Editing a minibinder against an electron transfer flavoprotein domain

The target is the electron transfer flavoprotein alpha subunit C-terminal domain-containing protein from Aerococcus.

Target sequence: MERIPGEPQTNQITEVDKVVAVGRGMKMQDNLVHTEKVADLLGAKVGATRPLAENGWYTHDEQIGQSGVTIQPQLLLNFGIAGAIQYTVGMNQAKFVFSVNKDPKAAIFKESDVGYVGDAVAFAKALVKQIESK

Starting binder sequence: RERSDDEVRVDSEGVDLTDEEIIRRIEEGPKLHRENPPRLIFDLPGPSEEVFNEVVKQSLELIEENI

Predicted complex (target, then binder):
């Protein structure tokens, strides 16, 4: 049985040092361009919570959590993720976790090293601008 | 549930923070965290665009220090 040409074996989010993960706090699919750009500029790959993968916005190989993949990156950025246990069991081995969520009591902050309490879409847009201005 | 409820949190009491105080808390947060407490930076309603951009800049510096 031969593999399909172009399968991204070395680019899977389970195998990279840097991951940008997105959840329902990104609100609409149109906003995902901003976190995709953050990932591109940082040399990271993008992952997602189960609801976004079930919407067809991300593949199962990009779904982080109990019913998806488990990751151990050096850097994990979480945008708009609440941090239900189903998600956090898939990322709790990450070395450095920076999370953005509008809810100061979001469970994701218990699994984070640093957190910003605020709008995830606005933060992603501003982060792109900061990286590009260097 | 792997993390303790005893973890230190950045101010959630509704204290009206100056722009400089918000930035200072970002810079100091990681130094307090090494014992597994979260560091939270609150985005108070209506920070100036300049302060928000500085918060994001400082966040990028923290991110880059840990790549």
């Amino acid at each position: 049985m031969e593999r399909i040409p172009g399968e991204p074996q070395t680019n899977q989010i389970t195998e990279v040092d840097k991951v940008v993960a997105v959840g329902r706090g990104m609100k609409m699919q149109d906003n995902l361009v901003h976190t995709e750009k953050v990932a591109d500029l940082l040399g990271a790959k993008v992952g997602a919570t189960r609801p976004l993968a079930e919407n067809g916005w991300y593949t199962h190989d990009e779904q982080i959590g109990q019913s998806g993949v488990t990751i151990q990156p050096q850097l994990l950025l979480n945008f708009g993720i609440a941090g239900a246990i189903q998600y956090t069991v898939g990322m709790n081995q990450a070395k450095f976790v920076f999370s953005v969520n509008k809810d100061p009591k979001a469970a994701i902050f218990k699994e984070s090293d640093v957190g910003y309490v605020g709008d995830a879409v606005a933060f992603a847009k501003a982060l792109v601008k900061q990286i590009e201005s260097k | 549930r792997e993390r303790s409820d005893d973890e230190v949190r950045v101010d959630s009491e509704g204290v009206d923070l100056t722009d400089e105080e918000i930035i200072r808390r970002i810079e100091e947060g990681p130094k307090l965290h090494r014992e597994n407490p979260p560091r939270l930076i609150f985005d108070l309603p209506g920070p100036s665009e300049e302060v928000f951009n500085e918060v994001v800049k400082q966040s990028l510096e923290l991110i880059e220090e840990n790549i």

All structures and outcomes here are computed predictions, not measurements, and real binding may differ.

1. Binder Phe42 rests on target Pro104 and Val117, while in the binder's second helix Glu64 pairs with target Lys134 and Asn66 touches target Phe96. Could p.Phe42Met/p.Glu64Asp/p.Asn66Pro give the target a stronger predicted partner? No, a far weaker one is predicted, with no reliable placement. Losing an aromatic ring, shortening a salt-bridging side chain and putting proline in a helix could each contribute.

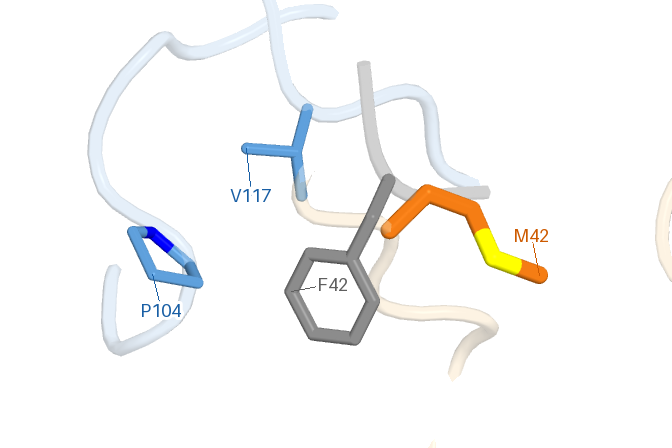
The binder edit p.Phe42Met, with the old side chain gray, the new one orange, and target Pro104 and Val117 blue. In every panel, a dashed line is a polar contact in that particular model; the text goes by what most predictions agree on, which may be fewer bonds.

2. Besides Phe42, the binder uses Asp43 against target Tyr116, Phe52 against target Tyr116, Ala122, Phe123 and Ala126, and Leu60 against target Leu127, Gln130 and Ile131. If it carried p.Phe42Tyr/p.Asp43Pro/p.Phe52Tyr/p.Leu60Phe, would modelled binding get stronger? No, it is predicted to weaken greatly. The binder's position becomes uncertain, perhaps because added hydroxyls and bulk fit these nonpolar surfaces poorly, or because proline constrains the loop.

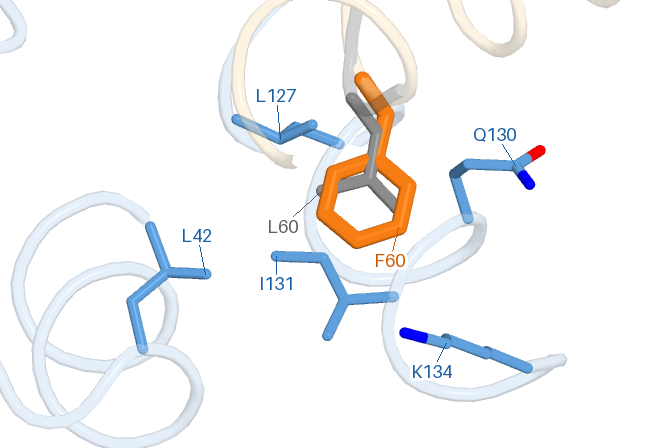
The edit p.Leu60Phe among target Leu42, Leu127, Gln130, Ile131 and Lys134.

3. Binder Ile41 shares a backbone hydrogen bond with target Gly115, and binder Ile63 nestles against target Leu75, Leu77 and Phe98. Is the design predicted to bind better with p.Ile41Val/p.Ile63Val? No, far worse, and the model settles on no dependable complex. Each edit removes just one carbon, suggesting that at least one site needs isoleucine's full reach.

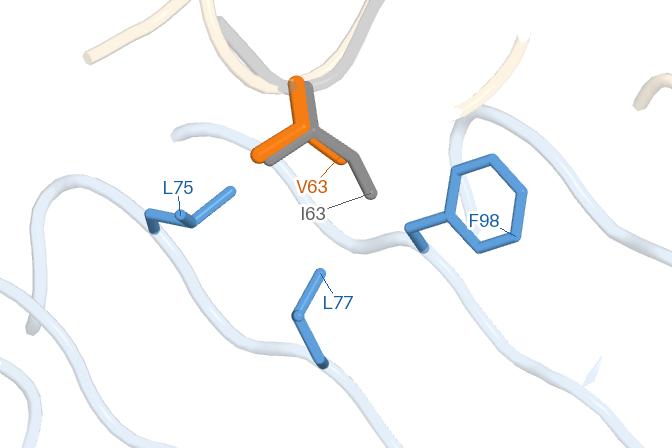
The edit p.Ile63Val beside target Leu75, Leu77 and Phe98.

4. His33, in the binder's first helix, hydrogen-bonds to target Asp113, and binder Ser59 lies against target Phe98 and Phe123. Is predicted binding increased, decreased or unchanged by p.His33Glu/p.Ser59Arg? Decreased, with no trustworthy placement. Glutamate may repel the aspartate, and arginine may be too large and charged for serine's space against the rings.

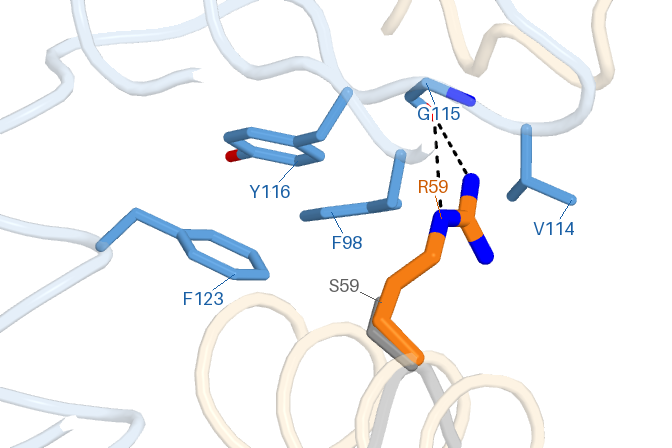
The edit p.Ser59Arg near target Phe98, Tyr116 and Phe123.

5. Binder loop residues Glu2 and Pro37 have no lasting target contact, while binder Arg39 bonds backbone to backbone with target Asp113. Any predicted binding benefit from p.Glu2Thr/p.Pro37Leu/p.Arg39Leu? No real benefit or harm is predicted, so the starting design remains the current lead. The new loop residues stay free, and Leu39 only grazes target Asp113, Val114 and Gly115. The arginine side chain seems dispensable in this design.

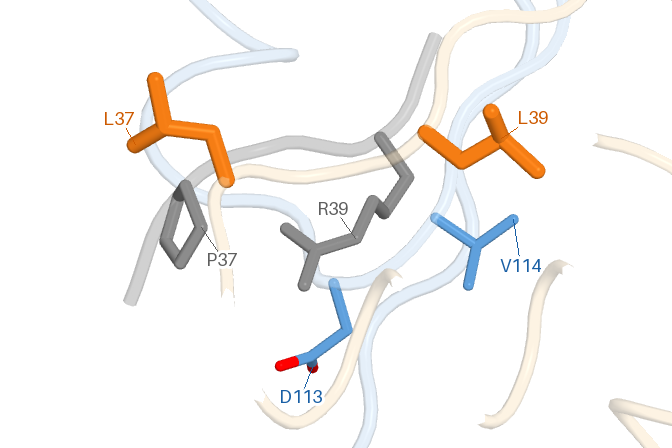
The edits p.Pro37Leu/p.Arg39Leu with target Asp113 and Val114.

6. In the binder's second helix, Leu62 just brushes target Phe96 and Val114, and Glu65 has no regular partner. What would you expect from p.Leu62Ile/p.Glu65Asp? Expect stronger binding, probably, and this becomes the current lead. Ile62 sits against both target residues, Asp65 stays free, and binder Arg3 gains a hydrogen bond to target Ala94 and a salt bridge with target Asp113. Isoleucine's branching may suit the nonpolar patch better, although neither edit is tested alone.

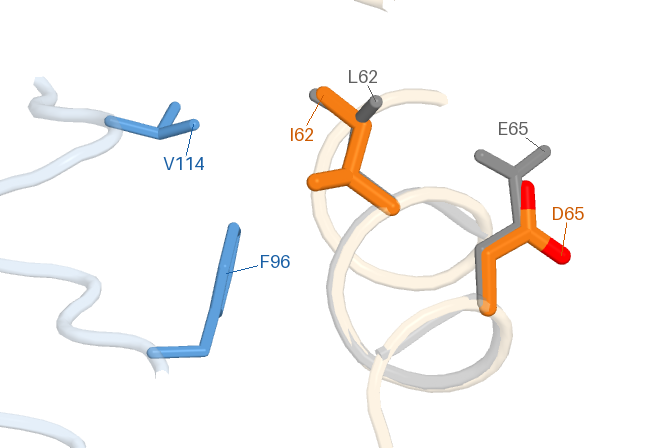
The edits p.Leu62Ile/p.Glu65Asp with target Phe96 and Val114.

7. Binder Asp11 lies in a loop without steady target contact. Does p.Asp11Thr give the target a stronger predicted partner than the current lead? Yes, a stronger one is predicted, and the edit is kept. Thr11 also stays free, but binder Arg9 now bonds to the backbone of target Pro104, and binder Ile41 leans on target Gly115. The effect is presumably indirect.

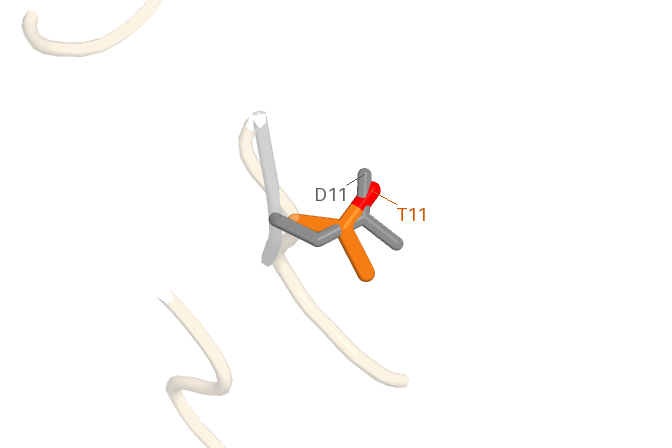
The edit p.Asp11Thr, with no target residue near enough to draw.

8. Binder Arg1 hydrogen-bonds to target Gln93 and Lys95 and forms a salt bridge with target Asp113, while binder Val55 touches target Tyr116. If the binder carried p.Arg1Tyr/p.Val55Met, would computed binding strengthen? No, it is predicted to weaken instead. Met55 still meets target Tyr116, but Tyr1 holds on to nothing, making the lost arginine the likelier cause.

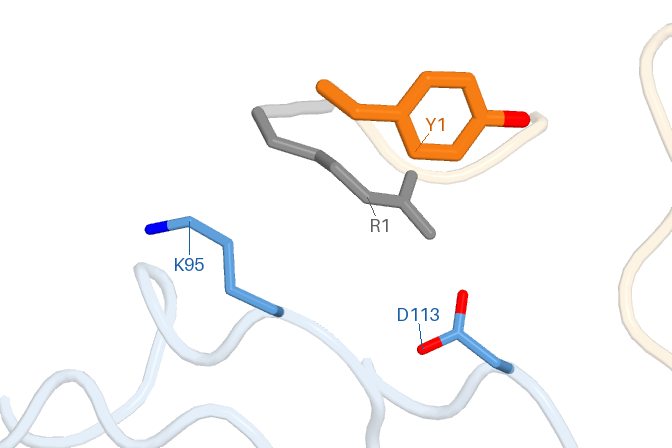
The edit p.Arg1Tyr near target Lys95 and Asp113.

9. On the binder's second strand, Arg39 now bonds to the backbone of target Phe109 and touches target Lys110 and Ser112, while Ile41 rests on target Phe109 and Gly115. Is binding predicted to be better with p.Arg39Glu/p.Ile41Thr? No, far worse. The modelled binder shifts, both positions disengage, and its Arg3 loses contacts too. Threonine may be too polar for this spot, and glutamate may be unwelcome near target Glu111 and Asp113.

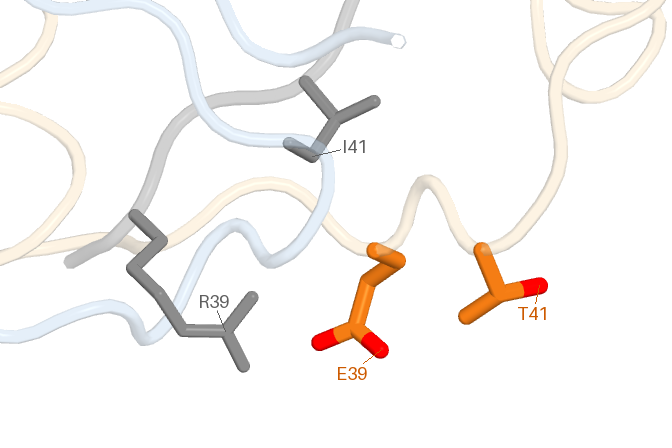
The edits p.Arg39Glu/p.Ile41Thr on superimposed binders, with no target residue drawn.

10. Binder Arg1, Arg39 and Leu60 hold the contacts last described, and binder Pro47 skims target Tyr116 from a loop. Does p.Arg1Asp/p.Arg39Ile/p.Pro47Phe/p.Leu60Met leave predicted binding increased, decreased or unchanged? Greatly decreased. The binder moves, its Asp1 and Phe47 find no steady partner, and its Arg3 loses contacts. Gains elsewhere do not compensate: Ile39 bonds to the target backbone, Met60 also reaches target Leu42, and binder Arg34 pairs with target Asp113. Reversing the charge at binder position 1, near that aspartate, is one plausible cause.

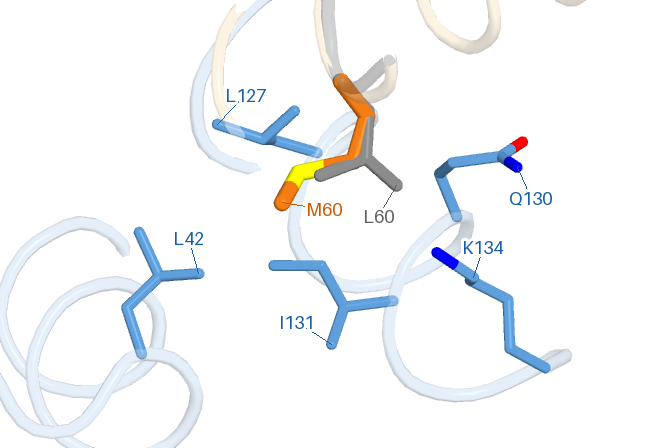
The edit p.Leu60Met among target Leu42, Leu127, Gln130, Ile131 and Lys134.

11. The strand pairing has changed since the start, so binder Leu40 now makes the backbone bonds to target Asp113 and Gly115. Binder Arg9 bonds to target Pro104, and binder Lys57 touches target Gln130. Any predicted benefit from p.Arg9Ile/p.Leu40Asn/p.Lys57Tyr? None, it is a large predicted liability that leaves the placement unresolved. Isoleucine cannot make arginine's side-chain hydrogen bond, and asparagine may support the strand poorly.

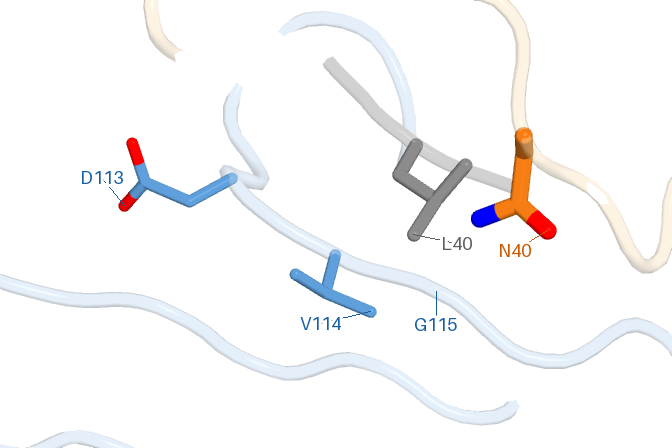
The edit p.Leu40Asn, overlaid on the earlier design, with target Asp113, Val114 and Gly115.

12. Binder Arg1 still engages target Gln93, Lys95 and Asp113, and binder Ile41 meets target Phe109 and Gly115. What would you expect from p.Arg1Lys/p.Ile41Tyr? Expect much weaker binding. The binder shifts and its Arg3 loses contacts, Lys1 has no stable partner, and Tyr41 merely grazes target Gly115 and Val117. The ring may be too bulky, and lysine's charge may not replace arginine's hydrogen-bonding geometry.

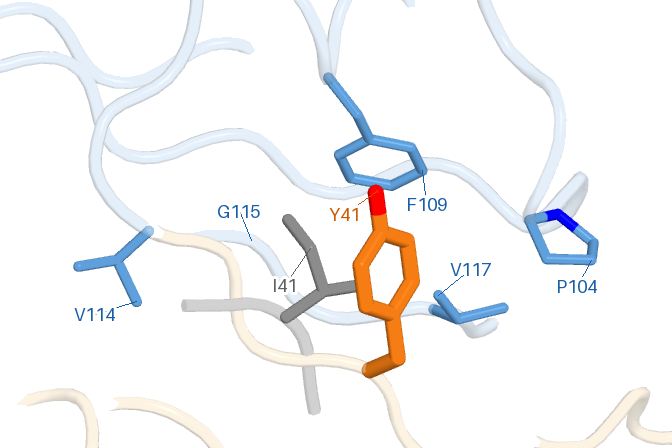
The edit p.Ile41Tyr near target Pro104, Phe109, Gly115 and Val117.

13. Binder Arg3 bonds to target Ala94, pairs with target Asp113 and lies along target Val97, Glu111 and Ser112, while binder Lys57 touches target Gln130. Could p.Arg3Lys/p.Lys57Ile make a stronger predicted partner? No, a weaker one is predicted. Lys3 keeps the salt bridge and adds a bond to target Lys95 but leaves target Val97 and Ser112, and Ile57 retains its contact. Binder Arg9 and Ile67 lose target Pro104 and Leu75 respectively, and binder Arg39 approaches the similarly charged target Lys110. These scattered costs may add up.

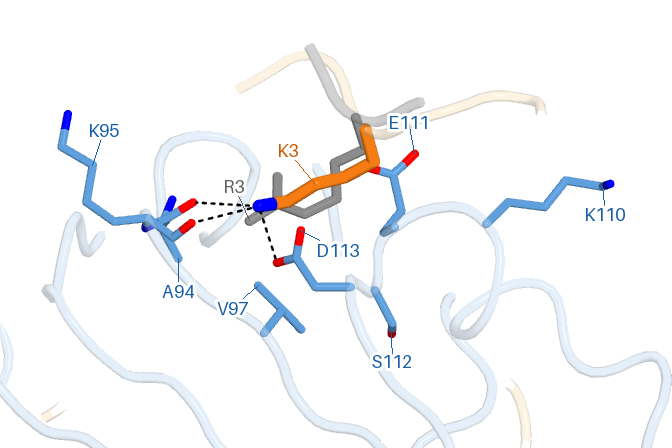
The edit p.Arg3Lys with target Ala94, Lys95, Val97 and Lys110 through Asp113.

14. Binder Asp6 in the first strand, Val15 in a loop, and Glu50 and Glu61 in the second helix all lack steady target contacts. With p.Asp6Thr/p.Val15Lys/p.Glu50Lys/p.Glu61Asp, would modelled binding get stronger? Yes, it is predicted to strengthen, and this becomes the current lead. The binder is now less negative, but the new residues do not engage the target either, so contacts do not explain the gain.

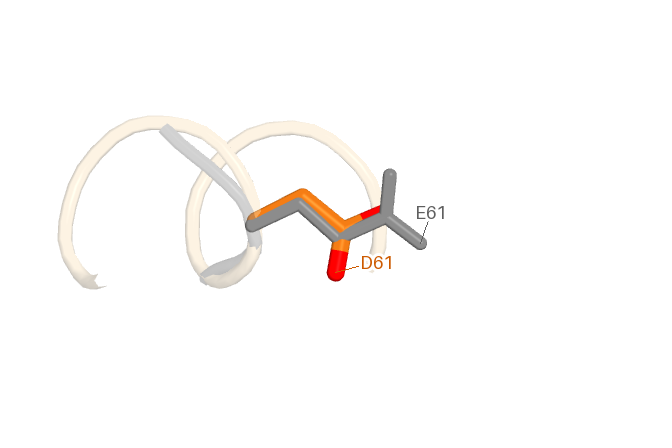
The edit p.Glu61Asp, with no target residue within drawing range.

15. Binder Arg9 bonds to the backbone of target Pro104, and binder Glu64 forms a salt bridge with target Lys134. Is the design predicted to bind better with p.Arg9Ala/p.Glu64Arg? No, far worse. Ala9 loses contact, and Arg64 only brushes target Ile131. Losing either polar link could matter, as could placing a positive charge near the target's lysine.

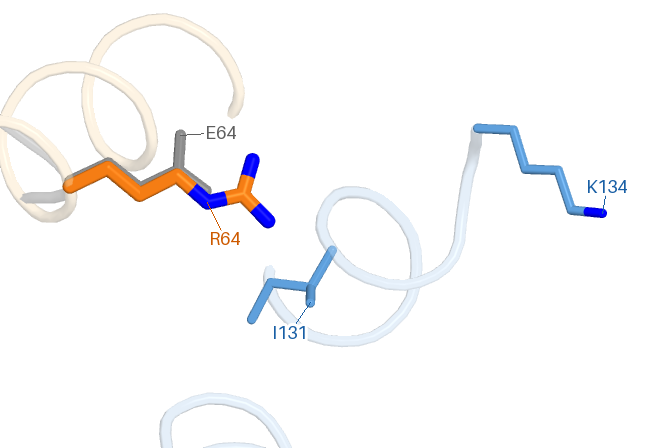
The edit p.Glu64Arg beside target Ile131 and Lys134.

16. Binder Ile41 rests on target Phe109 and Gly115, and binder Leu60 on target Leu127, Gln130 and Ile131. Binder Phe42 now touches target Val114 and Tyr116, and its backbone bonds to target Gly115 and Val117. Is predicted binding increased, decreased or unchanged by p.Ile41Pro/p.Phe42Met/p.Leu60Asp? Sharply decreased, with no credible bound arrangement. Proline probably distorts the strand and aspartate puts charge against nonpolar side chains, though this round cannot separate the edits.

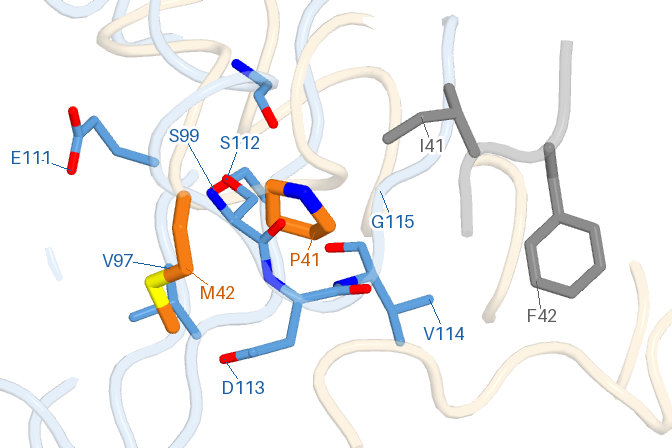
The edits p.Ile41Pro/p.Phe42Met, overlaid on the earlier design, near target Phe109 and Glu111 through Gly115.

17. Binder Asp5 and Pro37 lie in loops and Pro30 in the first helix, none in lasting contact with the target. What would you expect from p.Asp5Ser/p.Pro30Val/p.Pro37Gly? Expect stronger binding, probably, and these edits are kept. The new residues stay free, but binder His33 and Leu40 gain contact with target Val114, and binder Arg39 with target Asp113. Removing the prolines may let this stretch settle closer.

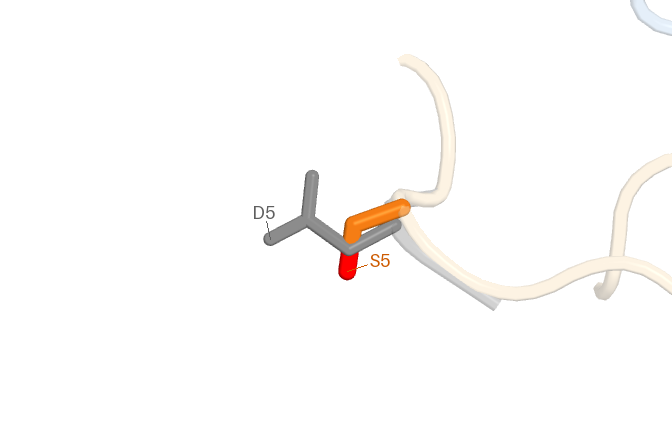
The edit p.Asp5Ser, with no target residue close enough to show.

The best design comes from round 17 and also carries the edits of rounds 6, 7 and 14. It is predicted to bind far better than the start, with a confidently modelled interface.

Final binder sequence: RERSSTEVRVTSEGKDLTDEEIIRRIEEGVKLHRENGPRLIFDLPGPSEKVFNEVVKQSLDIIEDNI

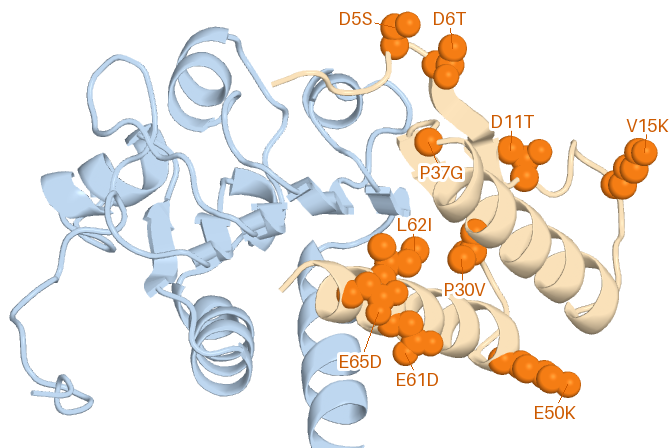
The whole final complex, with the target pale blue, the binder pale orange, and side chains that differ from the start as orange spheres.

The predictions favor a binder that pairs a strand with target Asp113 through Val117. Binder Leu40 and Phe42 supply the backbone bonds while resting nonpolar side chains on target Val114 and Tyr116, and binder Ile41 covers target Phe109. Every round replacing Ile41 fares far worse, though always with other edits present.

They also favor a helix with a closely fitted, mostly nonpolar face. Aromatic Phe52 and aliphatic Val55, Val56 and Leu60 of the binder cover target Tyr116, Phe123, Leu127 and Ile131. The binder's small Ser59 and branched Ile62 and Ile63 fit the patch formed by target Leu75, Leu77, Phe96, Phe98 and Val114. Around this core, the favored design keeps arginines at positions 1, 3 and 9 for polar contacts, with Arg3 and His33 against target Asp113, and it keeps acidic Glu64 opposite target Lys134.

Since most edits come in groups, the warnings are inferences: avoid proline in the pairing strand, charge or altered bulk on the helix's nonpolar face, and like charges facing target Asp113 or Lys134. Every retained edit except p.Leu62Ile lacks steady target contact, so the predictions favor preserving the interface while adjusting the scaffold around it.